The starting design was a helical minibinder of 93 residues, directed at the bacterial UPF0125 protein EPN72_12820 (possibly a single domain of it). All structures and binding changes described here came from computational modelling, not measurement.

Target sequence: MDNDSPGLVNVEVAAAWPDRQALVALRMPAGSTVADALEKAGFSYATDVGIFGRHAELDQPLVEGDRVEIYRSLLRSPKQARRRRLTHP

Starting binder sequence: NLNKKFSKKELTKLQKNLLKLIEKEAKKKAEKEGIDLEDVKDVIDVIKERIKIAILHFKVSTKKQIINDLKNIVEDYKDYIDLKDINKLLDEQ

Predicted complex (target, then binder):
């Protein structure tokens, strides 16, 4: 009966790590956001997220079939990763 | 045909070739611009993780969809990798 439940959307939350991955299937109330899906899947800590390879906003509404993807942030910003230019020839 | 789907063998080969090229380009750019090797490894590892997500459903995604996902992923890291040859590889699929 629930496959005809108006007001619900079917989405997934996906994450990958060096040696494992997670995929959580969810049914969310219509009007739910990316943040809501993350919280329900147990990933409320995530701040760098996307849908099908494109960055998404946490307040973005979910659409039927969306896959919310959790991206790991880099350890340092590009500025912090570079050496000083004092040695430039 | 971009409306077709990757076989597992095709996708495994693409993933291997893409990662090898990304590693090469990231190390080259790091040497040229003085980027710490630990940060190069971090970028490569994050890209590996995102690629894993992008190919989870390869049996239901078209080649076009997967290629677009991969292009979006590498574009986010253009500060660390030169994308010219990487995009050429992806366009050849």
């Amino acid at each position: 009966m629930d496959n005809d439940s108006p007001g619900l959307v079917n989405v997934e939350v996906a994450a990958a790590w060096p040696d494992r991955q997670a995929l959580v299937a969810l049914r969310m109330p219509a009007g739910s956001t990316v943040a809501d899906a993350l919280e329900k899947a147990g990933f409320s800590y995530a701040t760098d997220v996307g849908i099908f390879g494109r960055h998404a906003e946490l307040d973005q509404p979910l659409v039927e079939g969306d896959r919310v993807e959790i991206y790991r942030s880099l350890l340092r910003s590009p500025k912090q990763a570079r050496r000083r230019r004092l040695t430039h020839p | 045909n971009l409306n077709k789907k990757f076989s597992k063998k095709e996708l495994t080969k693409l993933q291997k070739n893409l990662l090898k090229l990304i590693e090469k380009e990231a190390k080259k750019k790091a040497e040229k611009e003085g980027i710490d090797l630990e940060d190069v490894k971090d970028v490569i590892d994050v890209i590996k993780e995102r690629i894993k997500i992008a190919i989870l459903h390869f049996k239901v995604s078209t080649k076009k969809q997967i290629i677009n996902d991969l292009k979006n992923i590498v574009e986010d890291y253009k500060d660390y990798i030169d994308l010219k040859d990487i995009n050429k590889l992806l366009d050849e699929q």

Binder helix 2 lay across the target's strands and an adjoining loop. Its D39 formed a salt bridge with target R76, and its D42 and E49 with target R72. Binder V43, V46, Y77 and Y80 gathered around target L74, while binder I53 rested on target A14–A16. Helix 3 met target F52–H55, and binder E33, in helix 1, paired with target R82.

Every swap below is in the binder. Each variant was built on and compared with the reference, the best design up to that point.

## Variant 1

The K52Q and Y80F swaps were predicted to spare affinity. Binder K52 had hydrogen-bonded to the backbone of target W17 and P18, whereas glutamine only grazed target A16 and Q21. Binder F80 kept the tyrosine's packing on target L74 and P78, suggesting that the hydroxyl was dispensable. Neither swap was kept.

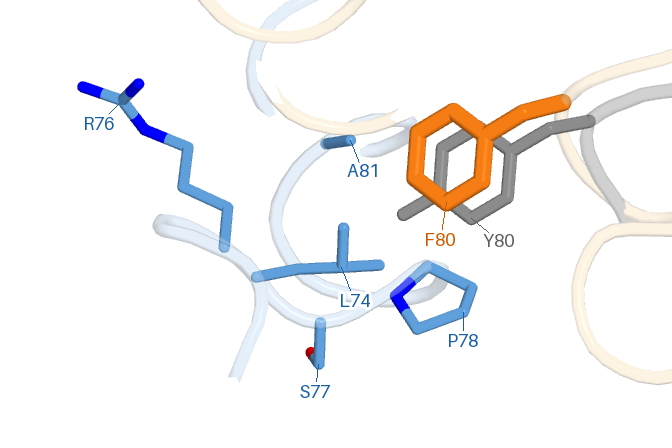
Y80F near target L74 and P78, with the old side chain in gray, the new one in orange and target residues in blue. The close-ups each come from a single predicted structure, whose polar contacts are dashed; the text counts only contacts that most of the models share.

## Variant 2

The variant carrying E49S, K52N, I53N and D69S was likely to bind less avidly than the reference, and was dropped. It had no reliable modelled pose. Shorter polar side chains at 49, 52 and 53 may have left target A14–P18 poorly covered, but their effect was inseparable from that of D69S, beside target F52.

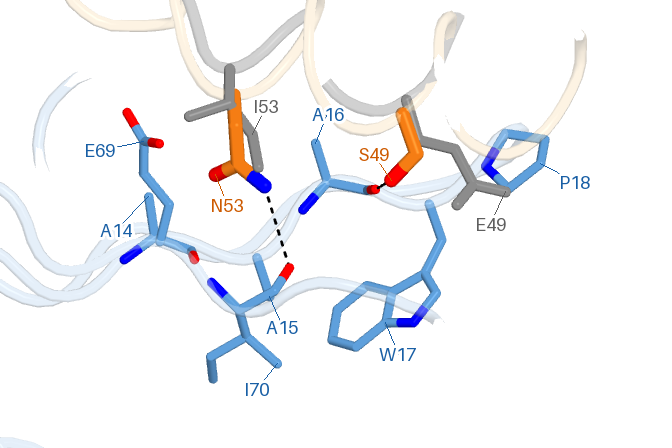
I53N and E49S beside target A14–P18 and E69.

## Variant 3

E49A with Y80L made for a far worse predicted binder, which could not be placed with confidence. Alanine could neither pair with target R72 nor reach as far toward target W17, and leucine removed the ring lying on target L74 and P78. Either loss might have been responsible, and the reference stood.

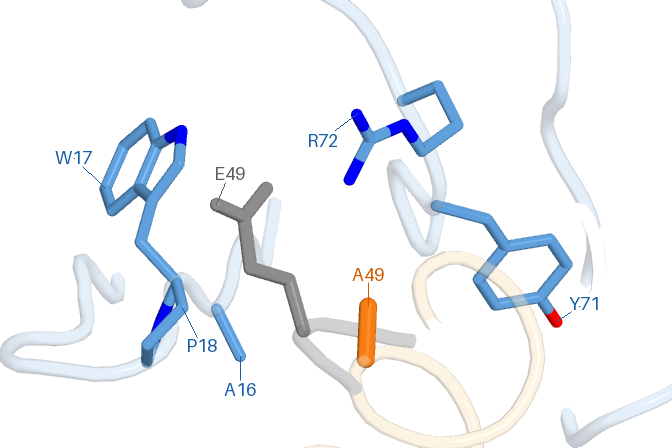
E49A near target A16, W17 and R72.

## Variant 4

Together, D42Y, E49I, R50I and H57E were predicted to compromise affinity severely and were discarded. The pose was uncertain. The swaps removed the acids paired with target R72, the arginine lying on target Y71 and the histidine bonded to target E12. Glutamate at 57 might also have repelled that target acid.

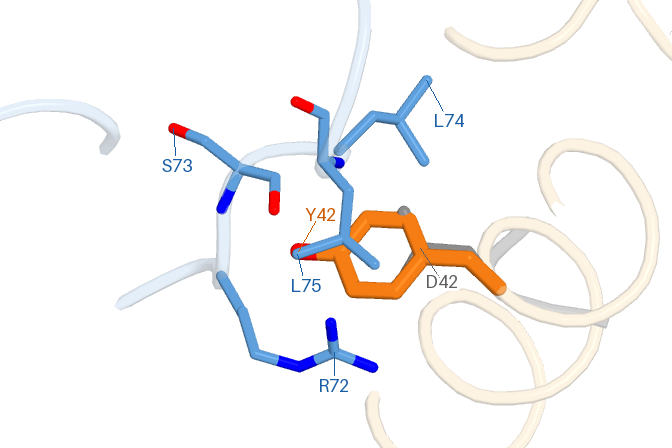
D42Y beside target R72–L75, with the variant laid onto the earlier design's pose.

## Variant 5

The V43R, E49M, D76S and Y77V variant was expected to bind far less avidly and was set aside. No dependable pose emerged. A charge at 43 and a smaller residue at 77 plausibly spoiled the nonpolar cover over target L74. The acids that had engaged target R72 and H55 from positions 49 and 76 were also gone.

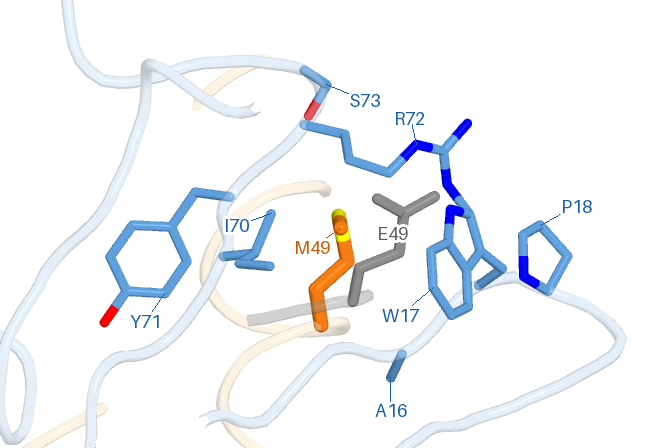
E49M near target A16, W17 and R72.

## Variant 6

V46I, R50F, H57T and Y77F made for a much worse binder in the model, and none was retained. The binding geometry was unresolved. The swaps at 46 and 77, beside target L74, were conservative. Those at 50 and 57 replaced side chains hydrogen-bonded to the target G53 backbone and target E12, a possible but untested cause.

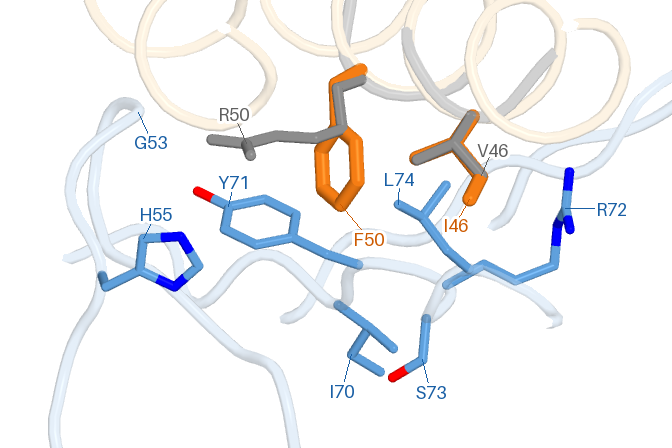
R50F and V46I near target G53, Y71 and L74, with the variant laid onto the earlier design's pose.

## Variant 7

The E49L, I53K, H57N and I73Y swaps were predicted to compromise affinity heavily, leaving the reference unchanged. The model settled on no clear pose. Lysine would have brought charge to the small, nonpolar target A14–A16 patch, and tyrosine might have crowded target G53, which binder I73 had only brushed. No single swap could be blamed.

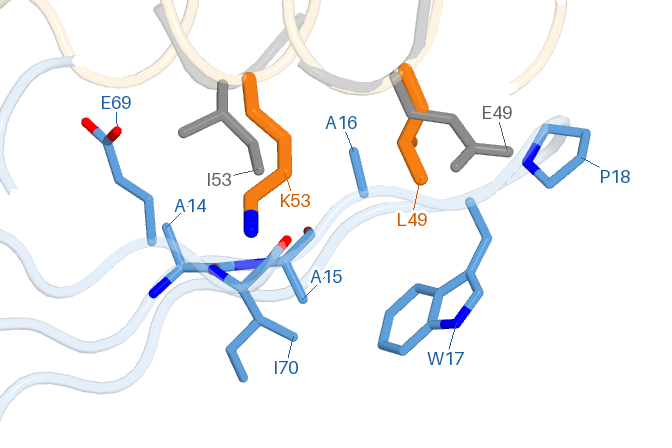
I53K and E49L beside target A14–P18, with the variant laid onto the earlier design's pose.

## Variant 8

The S7T variant was likely to bind about as well as the reference. Neither serine nor threonine at this binder loop position made lasting contact with the target, consistent with the neutral result. The swap was not kept.

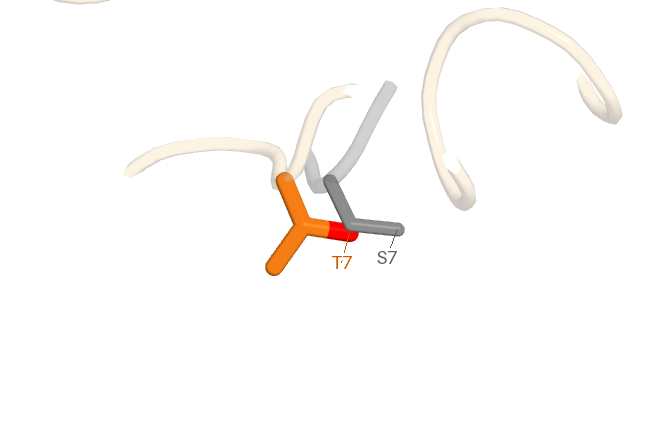
S7T, with no target residue close enough to be drawn.

## Variant 9

D39E, R50Y, K52R and Y80N made for a far worse predicted binder and were rejected. Its placement was unreliable. The swaps at 39 and 52 preserved charge, so suspicion fell more on losing the arginine beside target G53 and Y71, or the ring over target L74 and P78, though neither was isolated.

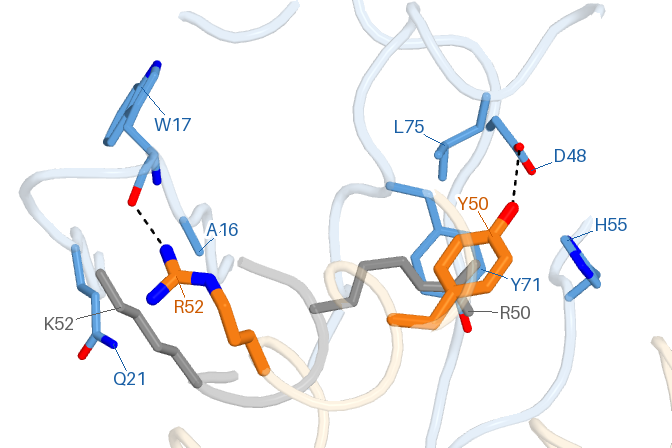
R50Y and K52R near target A16, W17, D48 and Y71.

## Variant 10

The E33D swap was predicted to spare affinity and was not adopted. The shorter acid lost the salt bridge with target R82 and found no stable partner, while binder E49 gained packing on target P18. The bridge apparently contributed little, as is common for exposed ion pairs.

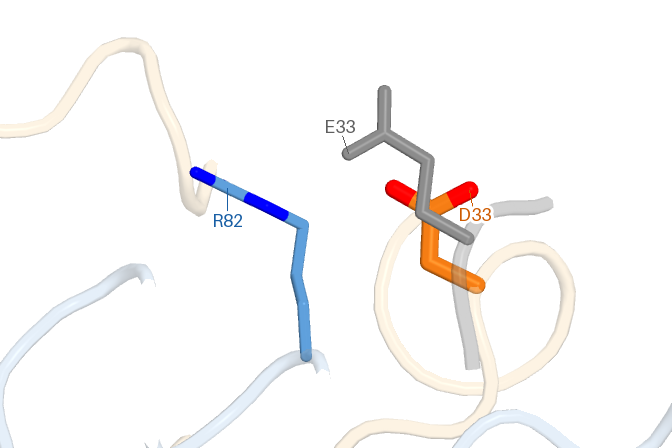
E33D near target R82.

## Variant 11

The D69K and Y80W variant was expected to bind less avidly and was dropped. Binder K69 still packed on target F52 but brought positive charge close to target R67. Tryptophan kept the contacts with target L74 and P78 and added target S77. Charge repulsion was a plausible cause, although the larger ring could also have contributed.

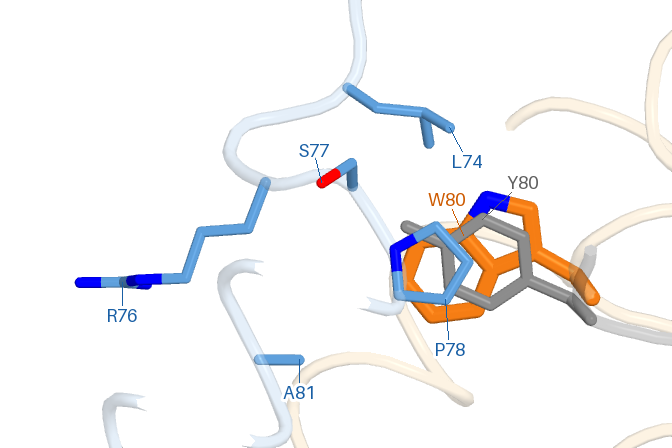
Y80W near target L74, S77 and P78.

## Variant 12

L56I with Y77F made for a better predicted binder, which became the reference. Binder loop residue 56 shifted from polar target Q21 to target L23, a natural partner for isoleucine. Binder F77 packed on target L74 as the tyrosine had. Both changes suited nonpolar surfaces, but the credit could not be divided.

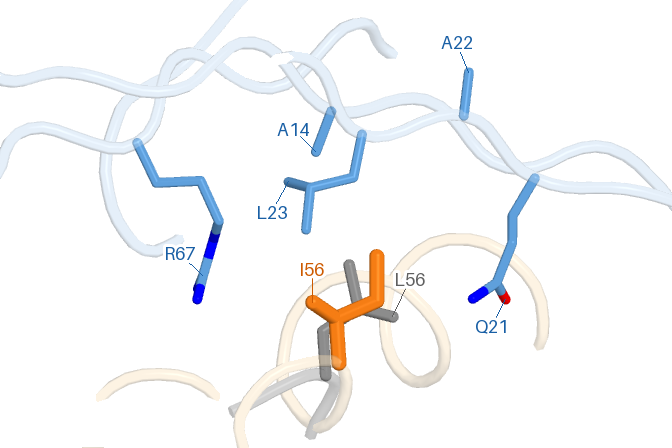
L56I near target Q21 and L23.

## Variant 13

The D76Q swap was predicted to boost affinity and was carried forward. The helix 3 aspartate had hydrogen-bonded to target H55, whereas glutamine merely skimmed target G53, so local contacts did not explain the gain. Farther away, binder G34 and D36 formed backbone hydrogen bonds with target R83 and A81, respectively.

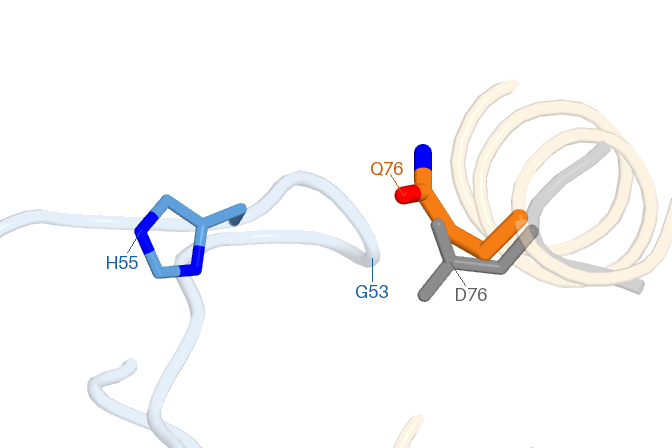
D76Q near target G53 and H55.

## Variant 14

The I35R and D36N variant was likely to bind about as well as the reference, which was retained. Both loop positions lost their hold near target A81 and R82, while binder R50 gained a salt bridge with target D48. Either these changes offset each other or the loop mattered little.

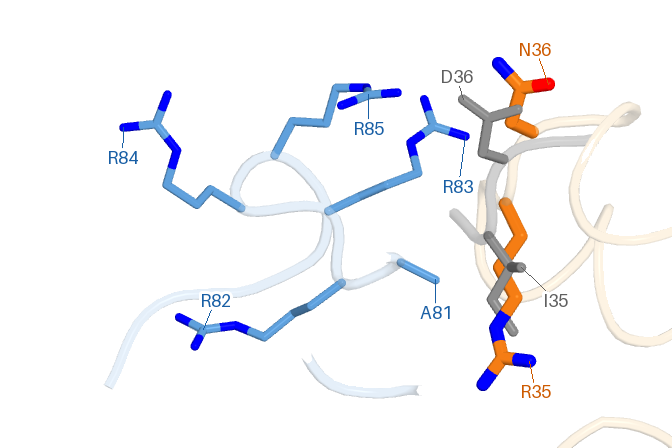
D36N and I35R near target A81–R85.

## Variant 15

D69S made for a better predicted binder and entered the reference. Serine kept the packing on target F52 but gave up a salt bridge that the aspartate had by then formed with target R67. The backbone of binder A54 now hydrogen-bonded to that arginine, suggesting that the small, neutral side chain allowed it a different partner. D69S alone was thus unlikely to explain variant 2.

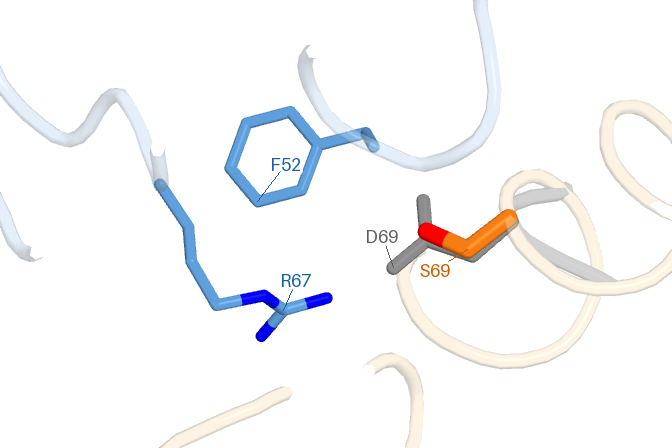
D69S beside target F52 and R67.

## Variant 16

The L37M, D39N, A54H and Y80F swaps were predicted to compromise affinity and were not kept. Binder N39 bonded to the target A81 backbone but lost the salt bridge with target R76. Binder H54 engaged target F52 and E69 in place of R67, and binder I56 and H57 lost contacts with target L23 and E12, respectively. Binder F80 stayed on target L74 and P78, and position 37 remained outside the interface. The changes at 39 and 54 seemed the likeliest causes.

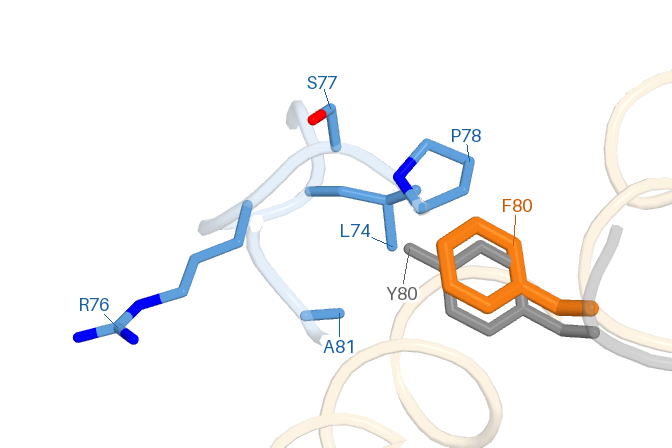
Y80F near target L74, P78 and A81.

## Variant 17

With Y80F alone, the variant was expected to bind about as well as the reference. The ring held target L74 and P78 but no longer touched target A81, and binder D36 lost its salt bridge with target R76. Neither that bridge nor the hydroxyl appeared essential. The reference was unchanged.

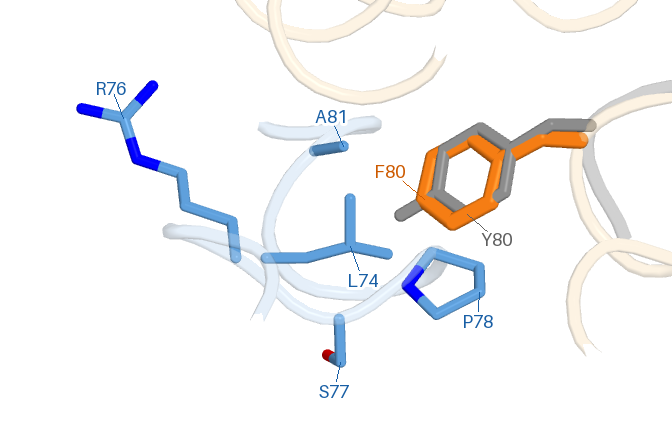
Y80F beside target L74 and R76–P78.

## Variant 18

E49F with Y80F made for a better predicted binder, and both were carried forward. Because Y80F alone had been neutral, the gain pointed to E49F. The glutamate had touched target W17 and paired with target R72. Phenylalanine spread across target A16, W17 and P18, a largely nonpolar surface suited to a ring. Binder D45 took over the salt bridge, perhaps making the glutamate's charge expendable. Binder F80 packed on target L74, P78 and A81.

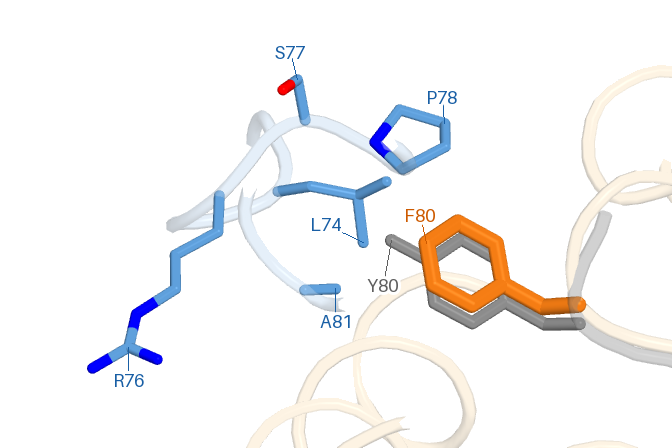
Y80F beside target L74, P78 and A81.

## Variant 19

The F49H, S61R, L70F and N87F swaps were predicted to boost affinity, and all were kept. Histidine preserved a ring at 49, packing on target A16 and Y71 and adding a hydrogen bond to the target A16 backbone. Binder R61 reached target F52, although its charge lay near target R67, which now bonded to the backbone of binder I53 and I56. Binder F70 and F87 made no sustained target contact. Individual contributions were unresolved.

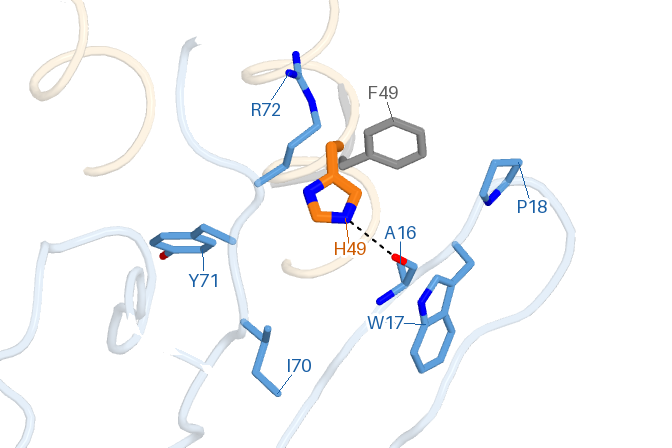
F49H near target A16, W17 and Y71.

## The resulting design

Variant 19 was the best overall, with a confidently modelled interface and far better predicted binding than the starting design. It carried E49H, L56I, S61R, D69S, L70F, D76Q, Y77F, Y80F and N87F.

Final binder sequence: NLNKKFSKKELTKLQKNLLKLIEKEAKKKAEKEGIDLEDVKDVIDVIKHRIKIAIIHFKVRTKKQIINSFKNIVEQFKDFIDLKDIFKLLDEQ

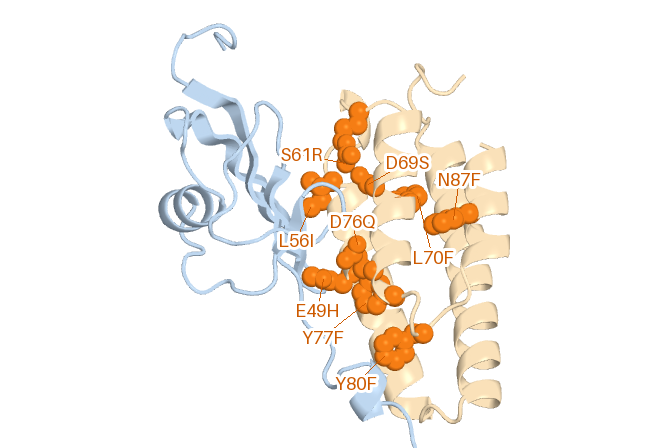
The final complex, with the target in pale blue, the binder in pale orange and side chains that differ from the start as orange spheres.

## What the predictions favored

The predictions favored nonpolar cover over target L74 from binder V43, V46, F77 and F80, with an aromatic residue at 80 also lying on target P78. On the target's strands, they favored a ring at binder 49 against target A16, and isoleucines at binder 53 and 56 against target A14 and L23. Around this packing, the best design kept acids at binder 39, 42 and 45 facing target R76 and R72, and binder R50 against target D48 and Y71.

Not every polar contact earned its place. Serine at binder 69 and glutamine at 76 each outperformed an aspartate, and the salt bridge from binder 33 was dispensable.

Changes best avoided were small or aliphatic residues at binder 49, non-aromatic residues at 80, polar or charged residues at 43 and 53, replacement of R50 or H57, and lysine at 69. All of these appeared only alongside other swaps, so they marked predicted risks whose individual costs remained unknown.